How does a protein grip a surface where greasy side chains sit right beside negative charges? Our site has helices bearing methionine, valine and leucine, next to a loop rich in aspartate and threonine, so a binder must cover nonpolar surface while satisfying the polar groups around it. The target is ClpS, the ATP-dependent Clp protease adapter protein of Nitratidesulfovibrio vulgaris, and the binder is a nanobody. Every structure and binding outcome here is a computational estimate, and none has been measured.

Here is the target: MSNGPLAPGYDSDILVEDDVRLPRMYRVLLHNDDYTTMEFVVSILVEVFRKTAEQATAIMLAVHRDGVGECGVYTFEVAETKAAIVHARARREGYPLRCSTEEV

And here is the starting nanobody: QVQLQESGGGLVQPGSSLRLSCAASGFTFSDYSMAWVRQAPGKGPEWVSSILNFLSYSWYATSVKGRFSISRDNPSKTLYLQMNSLRPEDSAVYYCARLRLGLRNSEIDYRGQGTQVTVSS

Here is the predicted structure of the unmutated complex.
Amino acid sequence: MSNGPLAPGYDSDILVEDDVRLPRMYRVLLHNDDYTTMEFVVSILVEVFRKTAEQATAIMLAVHRDGVGECGVYTFEVAETKAAIVHARARREGYPLRCSTEEV
Amino acid sequence: QVQLQESGGGLVQPGSSLRLSCAASGFTFSDYSMAWVRQAPGKGPEWVSSILNFLSYSWYATSVKGRFSISRDNPSKTLYLQMNSLRPEDSAVYYCARLRLGLRNSEIDYRGQGTQVTVSS
Repeated sequence: MSNGPLAPGYDSDILVEDDVRLPRMYRVLLHNDDYTTMEFVVSILVEVFRKTAEQATAIMLAVHRDGVGECGVYTFEVAETKAAIVHARARREGYPLRCSTEEV
Repeated sequence: QVQLQESGGGLVQPGSSLRLSCAASGFTFSDYSMAWVRQAPGKGPEWVSSILNFLSYSWYATSVKGRFSISRDNPSKTLYLQMNSLRPEDSAVYYCARLRLGLRNSEIDYRGQGTQVTVSS
């Protein structure tokens, strides 16, 4: 990590910069399986991830076609909460739907 | 008792159009995605087109894309297939099918008796 040196030729004081980096962001992913229905996945994407019906269908088809689909990108706490909600809803309906998070 | 009854087949010349209908009964039609499957003599079944129940979305086999159009009318519990620019290779028995759409796999759980489409050159 080479941020370049503090500029030579300034006053000899070193300025302490605030860390203004944005929070680390996490993508939330849905994974394919043999039992979860397409309709349930669309309902999750609309209700939990606030997608339009068209967006939810596109993501669902990506899960079907590619094995994985991206639901959105959020801060860590929001991503983990949404994954937990997905798991709770899926298990209530008897589905093994898997939702994971990964740092962007 | 789930019933699916196809109609509208017939003998036509190449380039003609036909519209198939499928009357559904014995289940809540609007709760199910539906498909058309066809089978030519001596060949295995071939999926033609599907339509979702929860969205206005349909998709097609490459061999019929741009020529065929699937639609449904939930109040009348009827599935349709508009077949334009018909070719001899479209000749087959056409079946209406009810789908169970899993995230990985789709399955047909019921189909009708079929309607014959013959396109003679």

Numbering runs sequentially along each chain, without an antibody scheme. At the start, the binder's CDR2 rests against the target's helices, while CDR3 touches both helices and loop. Each candidate is built on the best design so far, which we call the template.

Our first candidate carries N53W, L55V and L103M, and it is predicted to lose affinity for the target. In the template's CDR2, Asn53 grazes target Glu39 and Leu55 rests on target Thr57. In CDR3, Leu103 nestles against target Asn32, Thr36, Val41 and Val63. The candidate cannot be placed reliably on ClpS, so we cannot say which replacement does the harm.

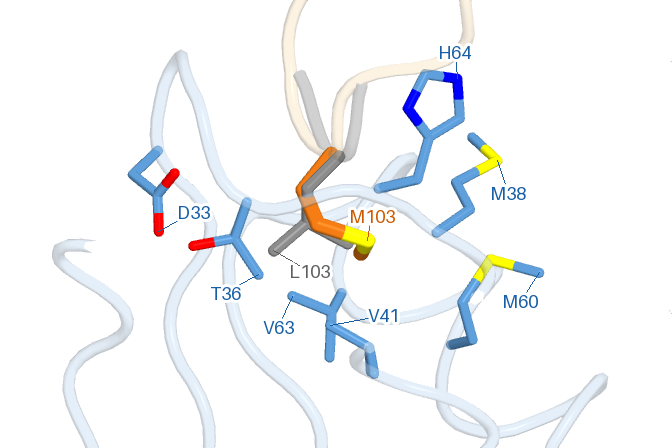
L103M is shown near target Thr36, Val41, Met60 and Val63, with the old side chain gray, the new one orange and target residues blue. Only one of the repeated predictions is pictured each time, with dashes for its possible hydrogen bonds; the text counts only contacts that most of the models share.

For F54L alone, the computed call is weaker binding than the template. The binder's Phe54 lies across Met38, Glu39 and Val42 on a target helix. Leucine gives no trustworthy pose, but since it too is hydrophobic, we might infer that the ring's breadth or flatness matters.

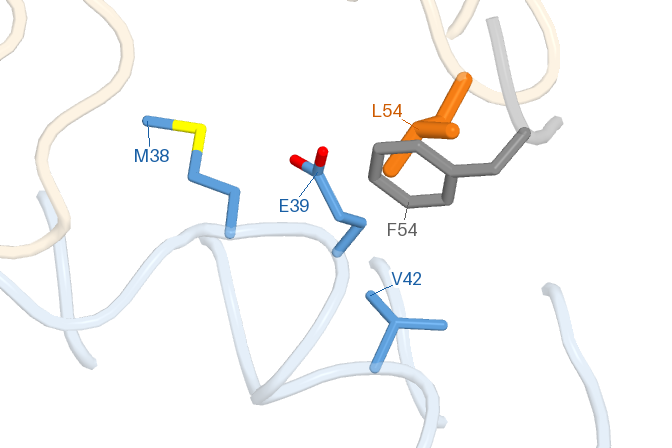
F54L is shown with target Met38, Glu39 and Val42.

Under L55V, L103M and E107D, predicted affinity goes down. The same interface leucines change as before, now together with Glu107, a CDR3 residue with no lasting target contact. The binding geometry is again uncertain, and the contacts cannot explain the loss.

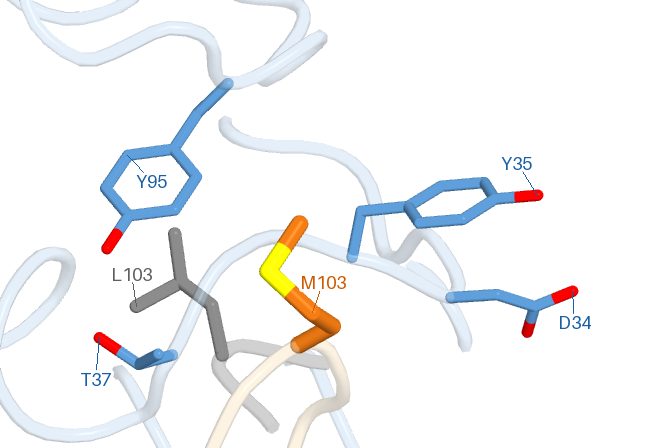
L103M is shown near target Asp34, Tyr35, Thr37 and Tyr95, with the old binder overlaid on the new pose.

The expected outcome of N53R, F54R and L103R is a less stable complex, and no dependable pose emerges. Arginine might seem suited to an acidic site, but the binder's Phe54 and Leu103 cover nonpolar groups, including target Val42 and Val41. Burying charge there is plausibly costly, although the replacements cannot be judged separately.

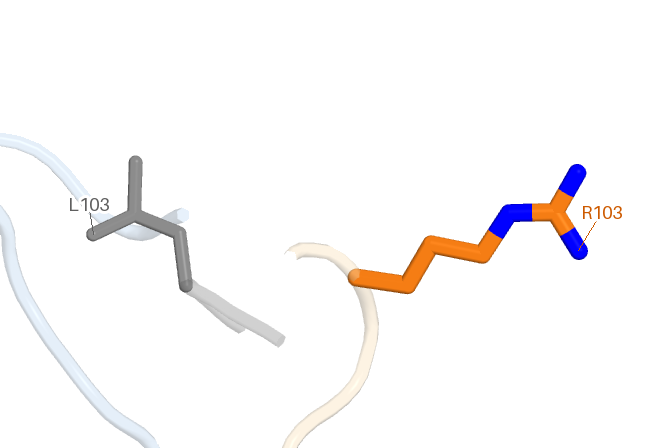
L103R is shown with the old binder overlaid on the new pose and no target residue near enough to draw.

In the L101F variant, modelled recognition of the target is poorer than in the template. Leu101, in CDR3, leans on target Met38, and their backbones share a hydrogen bond. The candidate's placement is unresolved, but perhaps a rigid ring fits badly where the chains approach so closely.

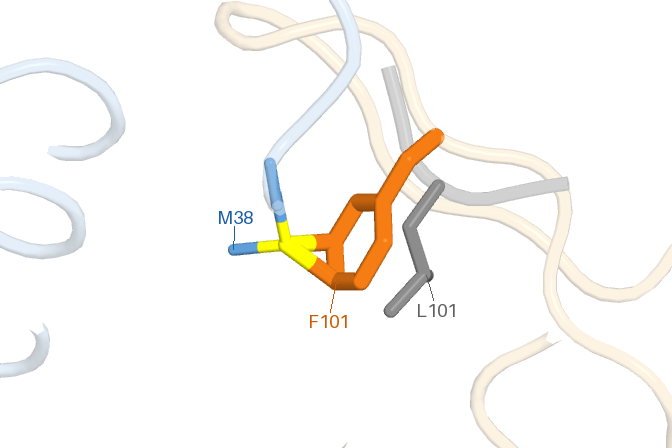
L101F is shown beside target Met38.

With F54K and Y57F, the binder is predicted to be looser than the template. Lysine takes away the ring that covers target Met38 and Val42, while the binder's Tyr57, which only brushes target Thr57, loses its hydroxyl. We have no reliable pose, though the F54L result makes position 54 the likelier cause. Our template is still the starting design.

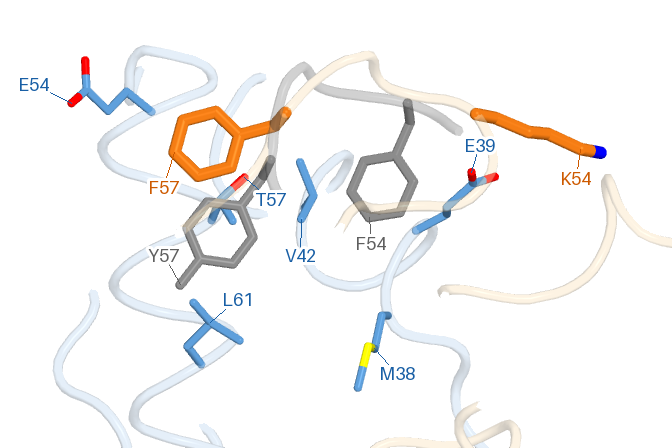
F54K and Y57F are shown with target Met38, Glu39, Val42, Thr57 and Leu61.

The candidate with L55V, G102Y and L103M is predicted to gain a great deal of affinity, and it becomes the template. Binder Val55 keeps the contact with target Thr57. In CDR3, where Gly102 merely skims the surface, Tyr102 lies against target Tyr35 and Thr37. Binder Met103 preserves the backbone hydrogen bonds to target Thr36 and His64. It gives up packing against target Asn32 but adds Thr37, Met38, Met60 and His64, as might suit a longer, flexible side chain.

Notice that L55V and L103M also appear in two losing candidates. That points toward Tyr102, perhaps by steadying the loop so that methionine can settle in, but no candidate tests it alone.

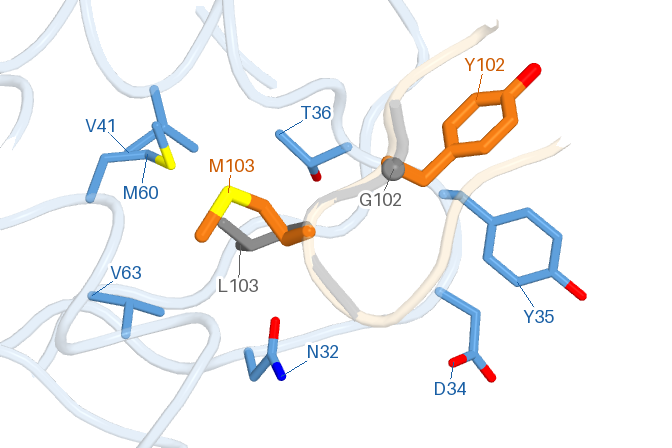
L103M and G102Y are shown with target Tyr35, Thr36, Val41, Met60 and Val63.

For N53H, the computed call is improved binding, and we carry it forward. Where the binder's Asn53 hardly reaches target Glu39, His53 makes a hydrogen bond to it. This replacement stands alone, so it earns the credit, probably because imidazole places a donor within better reach of the carboxylate.

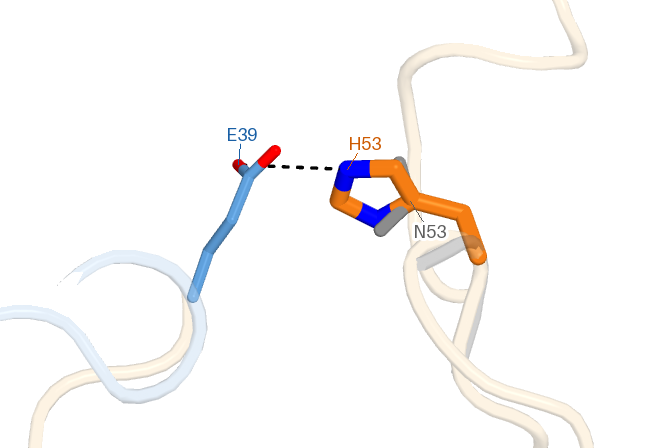
N53H is shown beside target Glu39.

Under D31S and S58T, predicted affinity goes up, and both join the template. Neither position 31 in CDR1 nor position 58 in CDR2 holds a steady target contact, before or after. Elsewhere, the binder's Trp59 now meets target Met38. Threonine might adjust its neighbor, and losing an aspartate might ease repulsion from an acidic target, but direct contacts do not explain this gain.

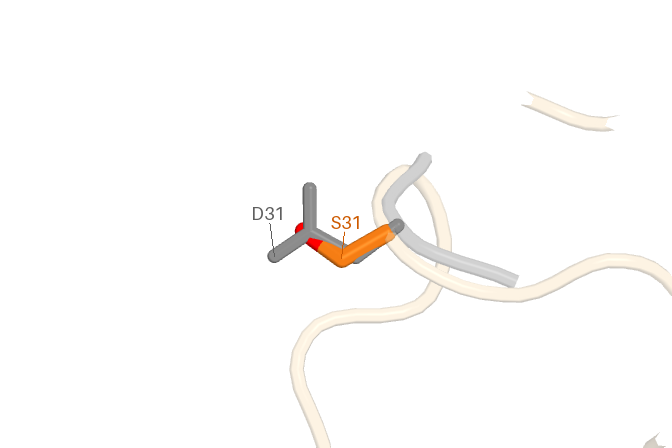
D31S is shown with no target residue near enough to draw.

The expected outcome of Y57T, L101F and M103H is a far less stable complex. By now the template's Tyr57 rests on target Thr57 and Leu61, its Leu101 still holds target Met38, and its Met103 sits among target Val41, Met60 and Val63. The candidate finds no convincing pose. A shortened side chain at 57 and a polar ring at 103 could each spoil packing, and L101F has already lost on its own.

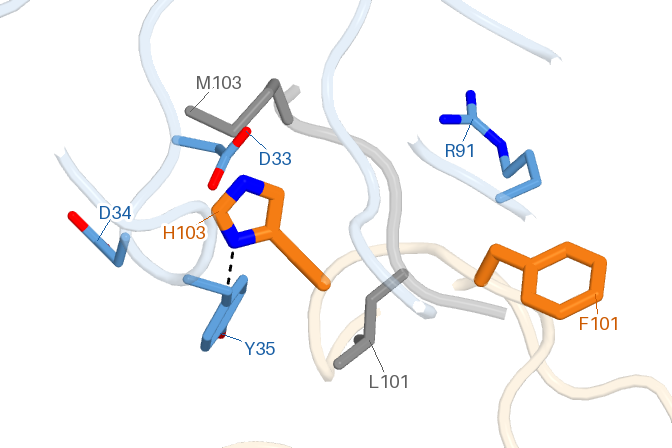
M103H and L101F are shown near target Asp33, Asp34, Tyr35 and Arg91, with the old binder overlaid on the new pose.

In the variant with F54H, L101I and R104T, modelled recognition is far poorer than in the template. Binder His54 still touches target Met38 and Val42 and adds a hydrogen bond to target Thr57, but leaves Glu39. Binder Ile101 keeps leucine's contacts. In CDR3, Thr104 offers target Asp34 a hydrogen bond in place of arginine's salt bridge.

CDR2 also rearranges. Its Leu52 picks up target Met38, and its Val55 target Ala53 and Glu54, while its His53, Tyr57 and Trp59 let go of target Glu39, Thr57 and Met38, respectively. Both this shift and the lost charge pair may contribute.

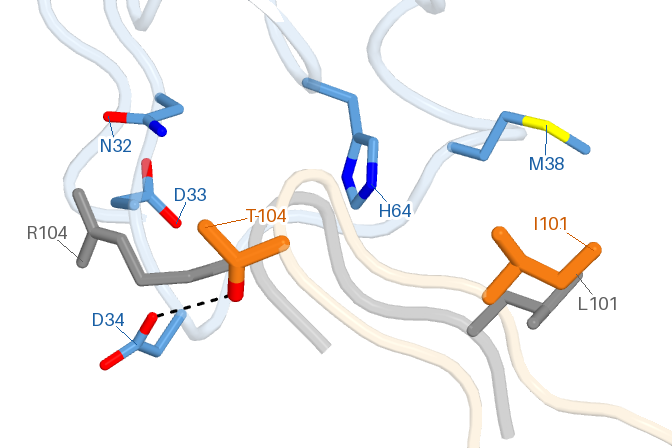
R104T and L101I are shown with target Asn32, Asp33, Asp34, Met38 and His64.

With H53N and M103P, the binder is predicted to be far looser than the template, and its position on the target is uncertain. H53N undoes the replacement that brings the hydrogen bond to target Glu39. Proline lacks both methionine's reach and a backbone NH, so it could disrupt the packing as well as the backbone pairing with target Thr36.

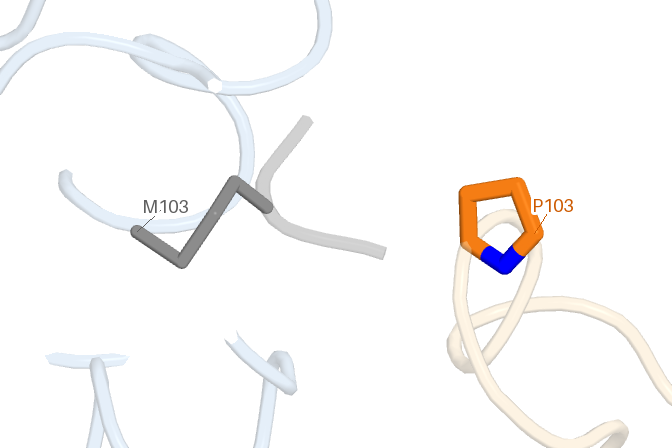
M103P is shown with the old binder overlaid on the new pose and no target residue within drawing range.

The candidate with Y102N and N105R is predicted to lose a great deal of affinity. Binder Asn102 touches target Asp34 and Tyr35 and hydrogen-bonds to the Asp34 backbone, but drops tyrosine's contact with Thr37. Binder Asn105 only grazes target Asp34, and Arg105 finds no steady partner despite its charge. Meanwhile, binder Arg104 stops packing against target Asn32 and bonds to it differently, and binder Tyr57 leaves target Thr57. This fits an important role for the ring at 102 without isolating it.

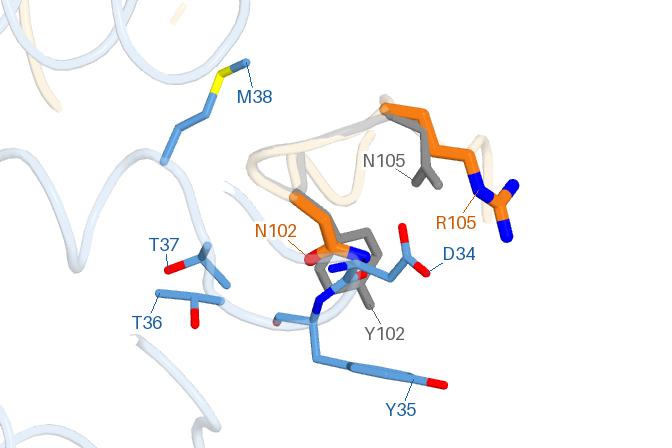
Y102N and N105R are shown with target Asp34, Tyr35, Thr36, Thr37 and Met38.

For W59F, the computed call is essentially unchanged binding, and the template keeps tryptophan. In CDR2, Trp59 spans target Met38 and Leu61, whereas Phe59 reaches only Leu61. Apparently this particular contact with Met38 is dispensable, which cautions us against using it to explain the gain from D31S and S58T.

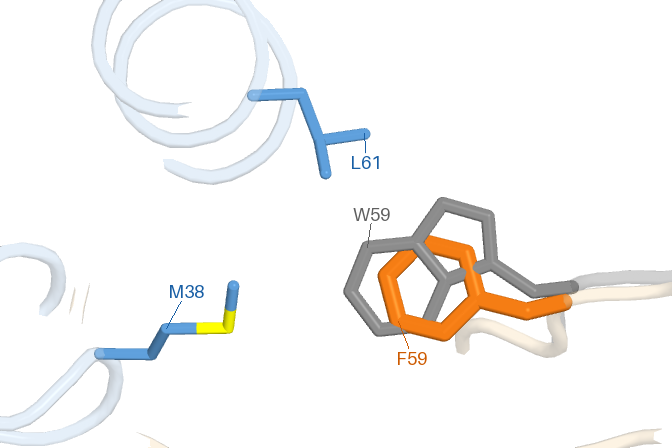
W59F is shown with target Met38 and Leu61.

Our best design therefore carries D31S, N53H, L55V, S58T, G102Y and L103M. It is predicted to bind far better than the start, with a confidently modelled interface.

Here is its sequence: QVQLQESGGGLVQPGSSLRLSCAASGFTFSSYSMAWVRQAPGKGPEWVSSILHFVSYTWYATSVKGRFSISRDNPSKTLYLQMNSLRPEDSAVYYCARLRLYMRNSEIDYRGQGTQVTVSS

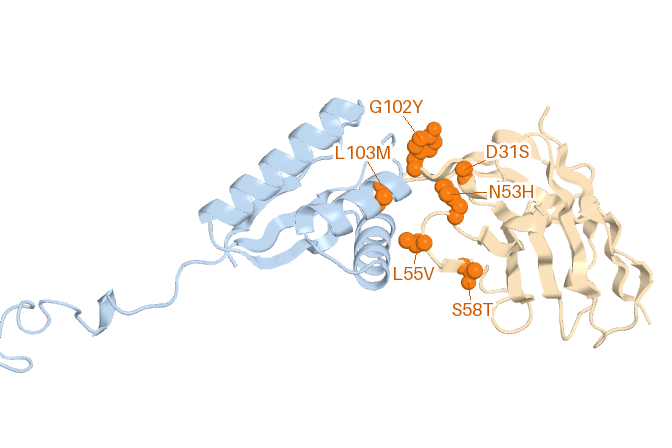
The whole final complex is shown with the target pale blue, the binder pale orange and the side chains that differ from the start as orange spheres.

So what does this target want? In CDR3, the predictions favor leucine at 101 against target Met38, tyrosine at 102 over target Tyr35 and Thr37, flexible methionine at 103 among the helical side chains, and arginine at 104 paired with target Asp34. Backbone hydrogen bonds run alongside that packing. In CDR2, they favor histidine at 53 to bond with target Glu39, phenylalanine at 54 over target Met38 and Val42, and aromatic rings at 57 and 59 against target Leu61, with either tryptophan or phenylalanine serving at 59.

They disfavor leucine at 54 and phenylalanine at 101, each tested alone. From combined replacements, and so less certainly, they also argue against charged or polar residues at 54 and 103, proline at 103, and giving up the ring at 102 or the charge at 104. And they favor methionine at 103 only in designs that also have tyrosine beside it.